The target is a DUF2218 domain-containing protein from Alphaproteobacteria.

Target sequence: MPASVARVAMEQPRRYLGQLCRHFAHRLPVTLAETSGSIAFPAGTCALAAEGDVLALRIEAADPAALPGLEDVVARHLLRFAFRDPPEVSWAREAG

Starting binder sequence: NRELDEFLDALMDLFDRYMEAFVKETARRGFGPKRLNRPLGRRFARRLRREFRRVYERFARRIGASAELDRIYLEMLNQIADYFLGDEEI

Predicted starting complex, target first:
């Protein structure tokens, strides 16, 4: 499956994982645990994991043309939540 | 600035708690991912803005009002509106 991954170095990755998941939870199917979560967008899914000082993001979509839009939605929200110290978000495509 | 970081942390703690409560309450009422509850969102936003104002007043008294304190406060107020009052972005 086409996928895009980002490992975002930042302080408090568990806080922002929670914020991302809760932001969408009243509009989209979301799972949320202590250090992991998932968001089911119409065009694909985003898995999230908090690993030390890293927020690991994995987007999967059946249509690879959907990946840029999903990357943008997730990154925009993360950067807005972390507006005081915005992290760098760099996506890398994976052969699924 | 450590005091500005403390201010933001205090607002974010409130916001996190209100988002968690909102998700639970919408699910309990049957409005989860499939249905929106705008009157509930308005009520949560009003309460959270009131709490934000109290935090702002405490920090402004302790460390002095400043453009930076106000910018953090205003951005967090905008985030309340976006989350609880609804927007169509995915």
């Amino acid at each position: 499956m086409p996928a895009s991954v980002a490992r975002v170095a930042m302080e408090q990755p568990r806080r922002y994982l929670g914020q991302l998941c809760r932001h969408f939870a009243h509009r989209l199917p979301v799972t949320l645990a202590e250090t992991s979560g998932s968001i089911a967008f119409p065009a694909g899914t985003c898995a999230l994991a908090a690993e030390g000082d890293v927020l690991a993001l994995r987007i999967e979509a059946a249509d690879p043309a959907a990946l840029p839009g999903l990357e943008d939605v997730v990154a925009r929200h993360l950067l807005r939540f972390a507006f005081r110290d915005p992290p760098e978000v760099s996506w890398a495509r994976e052969a699924g | 600035n450590r005091e500005l970081d403390e201010f933001l942390d205090a607002l974010m703690d409130l916001f996190d708690r209100y988002m968690e409560a909102f998700v639970k309450e919408t699910a309990r009422r049957g409005f989860g991912p499939k249905r929106l509850n705008r009157p509930l969102g308005r009520r949560f936003a009003r309460r959270l803005r009131r709490e934000f104002r109290r935090v702002y007043e405490r920090f402004a008294r302790r460390i002095g009002a400043s453009a930076e304190l106000d910018r953090i406060y205003l951005e967090m107020l905008n985030q309340i509106a976006d989350y609880f009052l609804g927007d169509e972005e995915i």

All structures and binding outcomes here are computed predictions, not measurements.

Would the V23K variant be a stronger or a weaker candidate for binding the target? Weaker, by prediction. In the binder's first helix, V23 rests against target A25, and lysine reaches H26 as well. However, binder D16 gives up target R15 and Q19 for R22. A positive charge near this arginine-rich surface may be unwelcome, so the starting design remains the baseline.

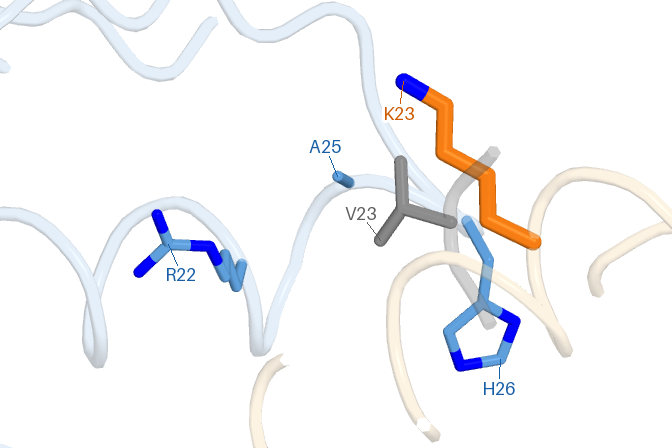
V23K beside target R22, A25 and H26, with the old side chain in gray, the new one in orange and target residues in blue. Dashes in these pictures mark polar contacts in a single prediction; the description keeps to bonds found in a majority of the models.

Does D16N strengthen or weaken the modelled complex? It does neither. Binder D16, in the first helix, forms a salt bridge with target R15 and a hydrogen bond with Q19, whereas asparagine only grazes Q19 and R22. The charge appears dispensable when a similar polar shape remains. The baseline keeps D16.

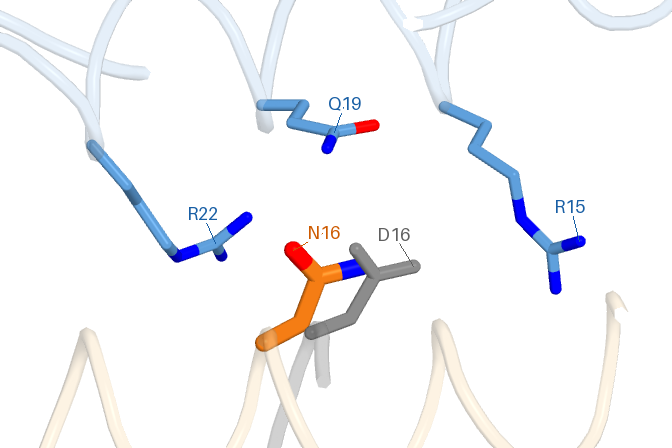
D16N with target R15, Q19 and R22.

Is the L8Q variant predicted to hold onto the target as well as before? Yes, about as well. Early in the first helix, binder L8 lies against target F83 and R84. Glutamine leaves F83 but hydrogen-bonds to R84, plausibly an even trade. L8 stays.

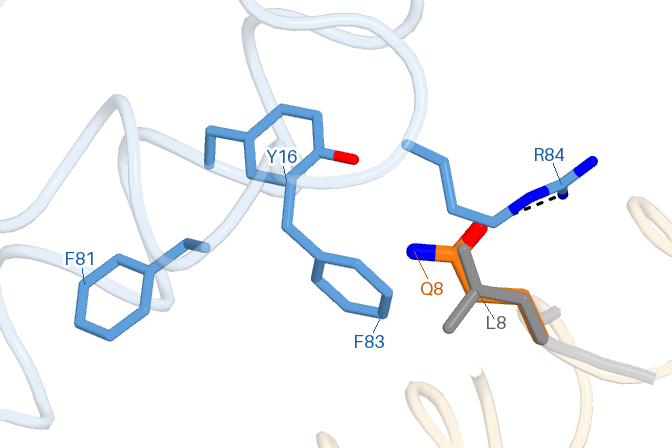
L8Q with target Y16, F81, F83 and R84.

What happens to predicted affinity when E89Q is introduced? It holds steady. In the binder's tail, E89 pairs with target R76, while glutamine merely brushes R27. A salt bridge on a presumably mobile tail may be worth little. The baseline is unchanged.

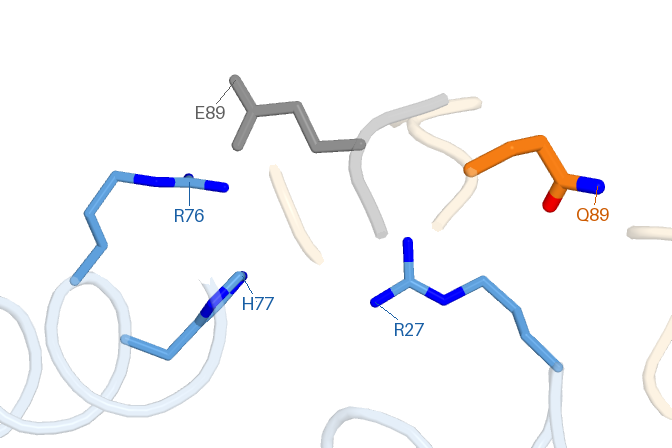
E89Q with target R27, R76 and H77.

Could E75G cost the binder some of its predicted grip? No, the grip stays much as before. Binder E75, in the third helix, forms a salt bridge with target R80 and leans on F83. Glycine keeps only a faint touch on F83, but binder F15 and Q79 now meet target F81, which may compensate. E75 is retained.

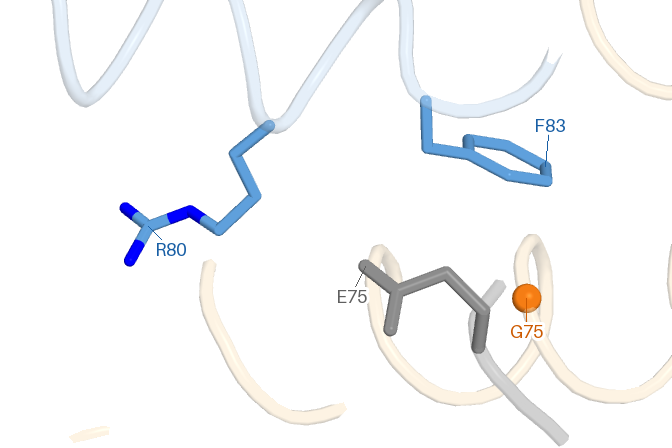
E75G with target R80 and F83.

Is predicted binding worse or better with I72H? Worse. From the third helix, binder I72 nestles against target F83 and R84. Histidine hardly reaches either, and binder E75 and Q79 lose contacts with target R80. A polar ring seems a poor substitute for branched hydrocarbon here, and I72 stays.

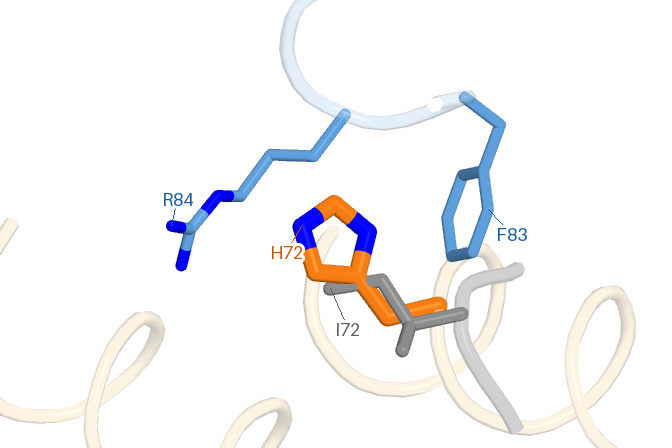
I72H with target F83 and R84.

Would the E20N variant be a stronger or a weaker candidate? Neither; its predicted binding seems equivalent. Binder E20, in the first helix, lies along target R22, and the shorter asparagine nearly loses touch. That contact apparently contributes little. The starting design is still the baseline.

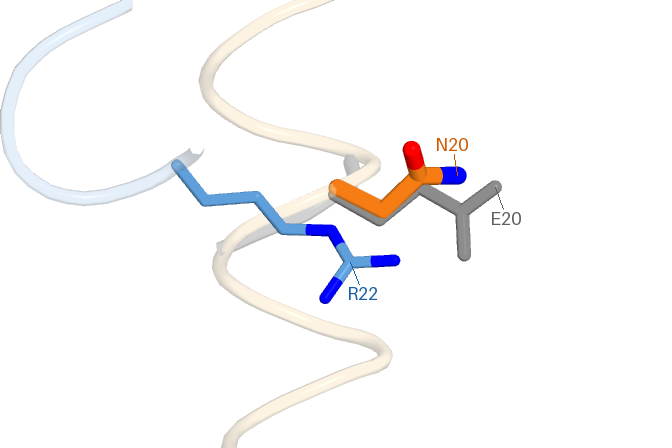
E20N with target R22.

Does Q79L strengthen or weaken the modelled complex? It strengthens it. In the third helix, binder Q79 touches target R80 and hydrogen-bonds to its backbone. Leucine gives up that bond but fits against R80, F81 and F83, while binder F15 also gains F81. Covering these aromatic rings with a nonpolar side chain probably outweighs the lost bond. Q79L joins the baseline.

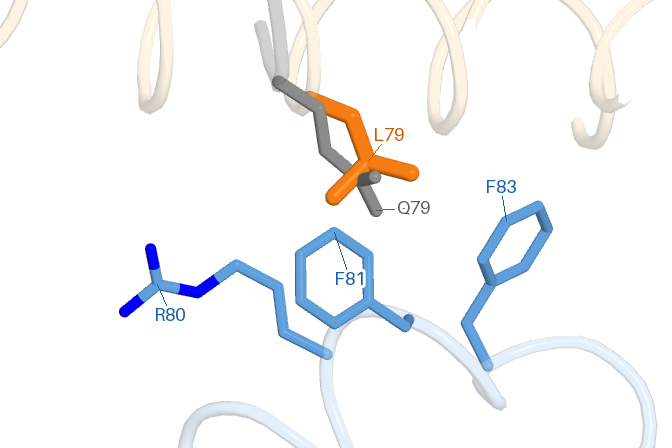
Q79L with target R80, F81 and F83.

Is the D16E variant predicted to hold on as well as the new baseline? No, it holds on far less well. Glutamate keeps aspartate's salt bridge to target R15 and hydrogen bond to Q19, and adds packing against Q19. Yet binder M12, M19 and V23 lose contact with target R15, H23 and R22, respectively. The extra length may unseat the first helix, even with the charge preserved. D16 stays.

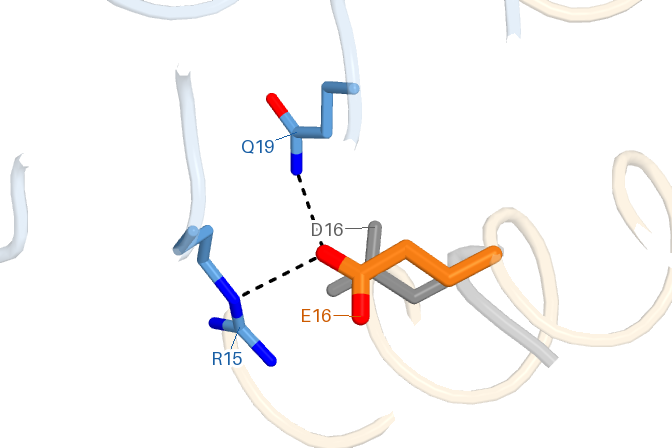
D16E with target R15 and Q19.

What happens to predicted affinity when D9N is introduced? It rises. Binder D9, in the first helix, forms a salt bridge with target R15, whereas asparagine hydrogen-bonds to Q12. Binder D13 and D16 already pair with R15, so a neutral partner for Q12 may be more useful than further negative charge. The baseline now carries Q79L and D9N.

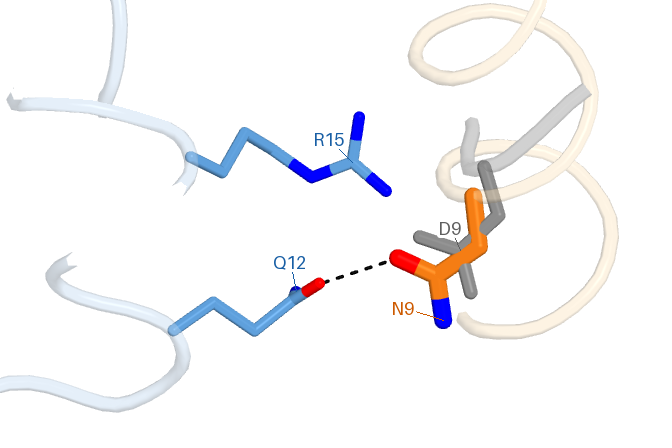
D9N with target Q12 and R15.

Could D13W cost the binder some of its predicted grip? Yes, the grip loosens greatly. Binder D13, also in the first helix, pairs with target R15, but tryptophan finds no lasting partner. Binder D16 also switches from target R15 to R22, and binder N9 loses target Q12. This suggests that D13 helps anchor a polar network, though lost charge and added bulk cannot be separated. The mutation is dropped.

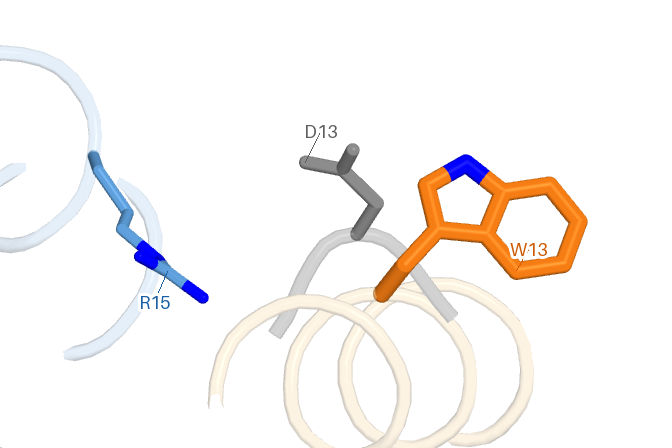
D13W with target R15.

Is predicted binding worse or better with D16L? Much worse. Leucine touches target Q19 but loses aspartate's bonds to it and to R15. Binder N9, F15 and V23 also lose contacts. Since asparagine was tolerated, albeit on an earlier baseline, and glutamate was not, this position seems to need a side chain both short and polar. D16 remains.

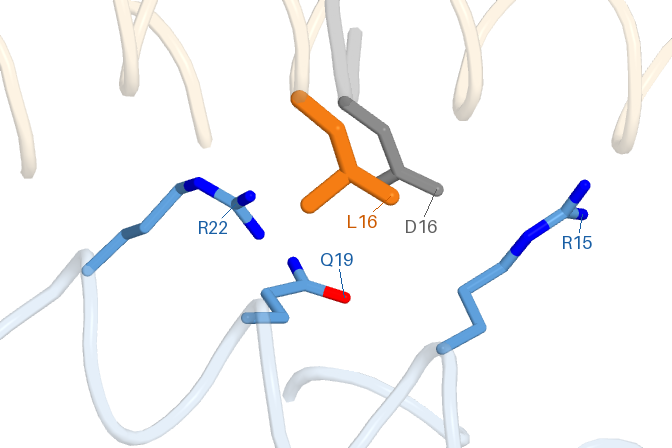
D16L with target R15, Q19 and R22.

Would the E20D variant be a stronger or a weaker candidate? Neither, the prediction suggests. Aspartate keeps glutamate's contact with target R22 and adds a salt bridge to it. As with E20N, changing this contact matters little, perhaps because water competes for it. The baseline keeps E20.

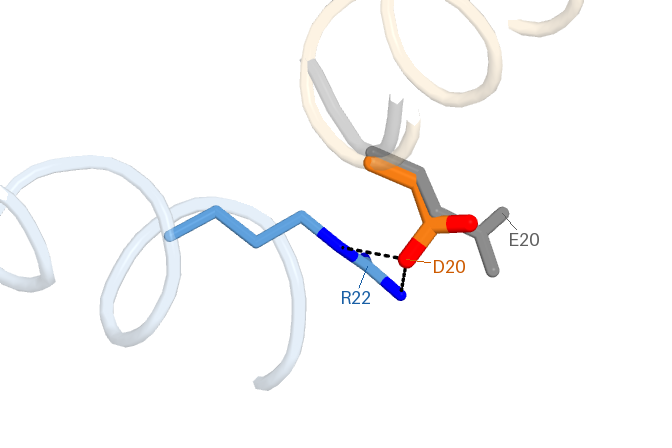
E20D with target R22.

Does E89L strengthen or weaken the modelled complex? It does neither. In the current baseline, binder E89 only skims target R27, and leucine makes no persistent contact. As with E89Q, this tail position seems to have little to lose. E89 stays.

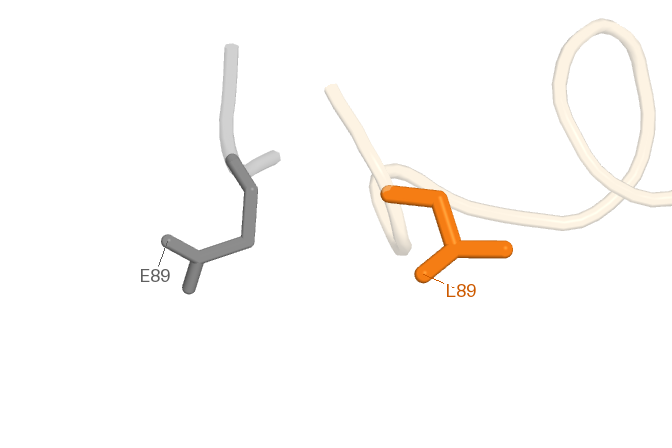
E89L, with the old binder laid onto the new pose and no target residue close enough to draw.

Is the G32M variant predicted to hold on as well as before? Yes, and even better. Binder G32, in the loop after the first helix, scarcely meets target H26. Methionine settles against A25 and H26, and its backbone hydrogen-bonds to H26. Binder V23 shifts from target A25 to H26, and binder Y83 loses target R22. Filling space that glycine left empty likely more than repays those losses. G32M joins the baseline.

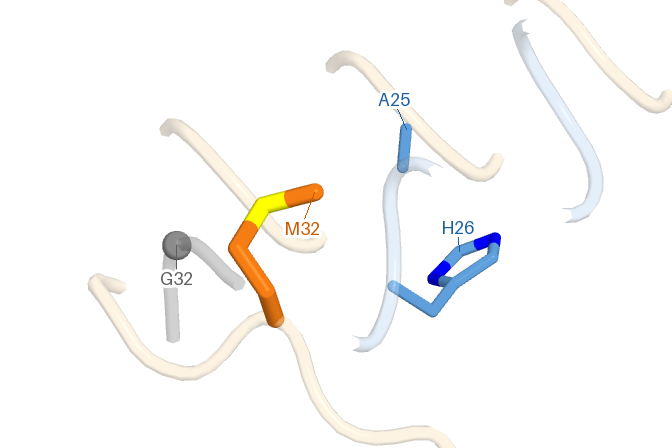
G32M with target A25 and H26.

What happens to predicted affinity when I90Y is introduced? It holds steady. At the end of the binder's tail, I90 touches target H23, H77, R80 and F81. Tyrosine instead lies against F24, R27, L28, F41 and P42. The tail appears able to trade one patch for another without net gain, so I90 is retained.

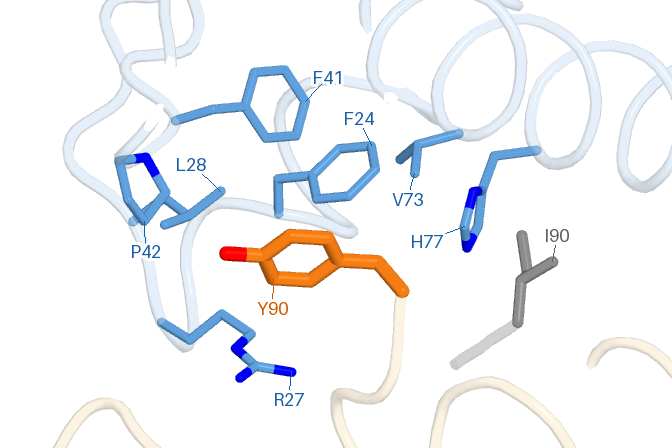
I90Y with target F24, R27, L28, F41, P42, V73 and H77, the old binder laid onto the new pose.

The best design combines D9N, G32M and Q79L. It is predicted to bind far better than the starting design, and its interface is modelled with confidence.

Final binder sequence: NRELDEFLNALMDLFDRYMEAFVKETARRGFMPKRLNRPLGRRFARRLRREFRRVYERFARRIGASAELDRIYLEMLNLIADYFLGDEEI

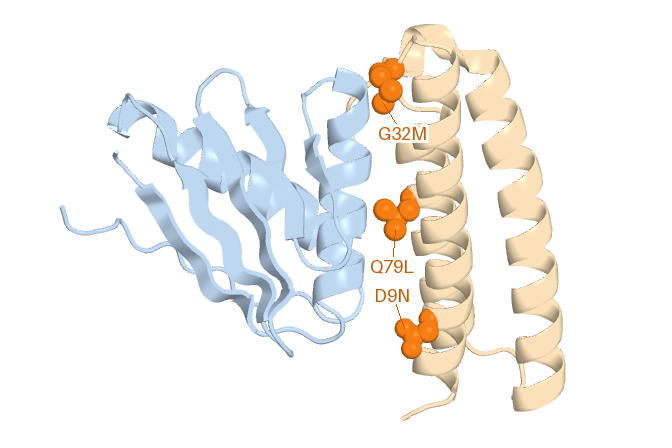
The final complex, with the target in pale blue, the binder in pale orange and side chains that differ from the start as orange spheres.

Against this target, the predictions favor nonpolar cover for F81, F83 and the neighboring R84, supplied chiefly by binder L79 and I72 alongside F15 and M76. At target Q12, R15 and Q19, they favor compact polar side chains: asparagine at binder position 9, aspartate at 13, and aspartate or asparagine at 16. At target A25 and H26, they favor methionine over glycine at binder position 32, with V23 close by.

They disfavor a longer or greasy side chain at binder position 16, tryptophan at 13, lysine at 23 and histidine at 72. Binder positions 8, 20, 75, 89 and 90 tolerate the substitutions tried. Despite the target's many arginines, an added salt bridge is no guarantee of better predicted binding, and a close fit with suitable chemistry appears to matter more.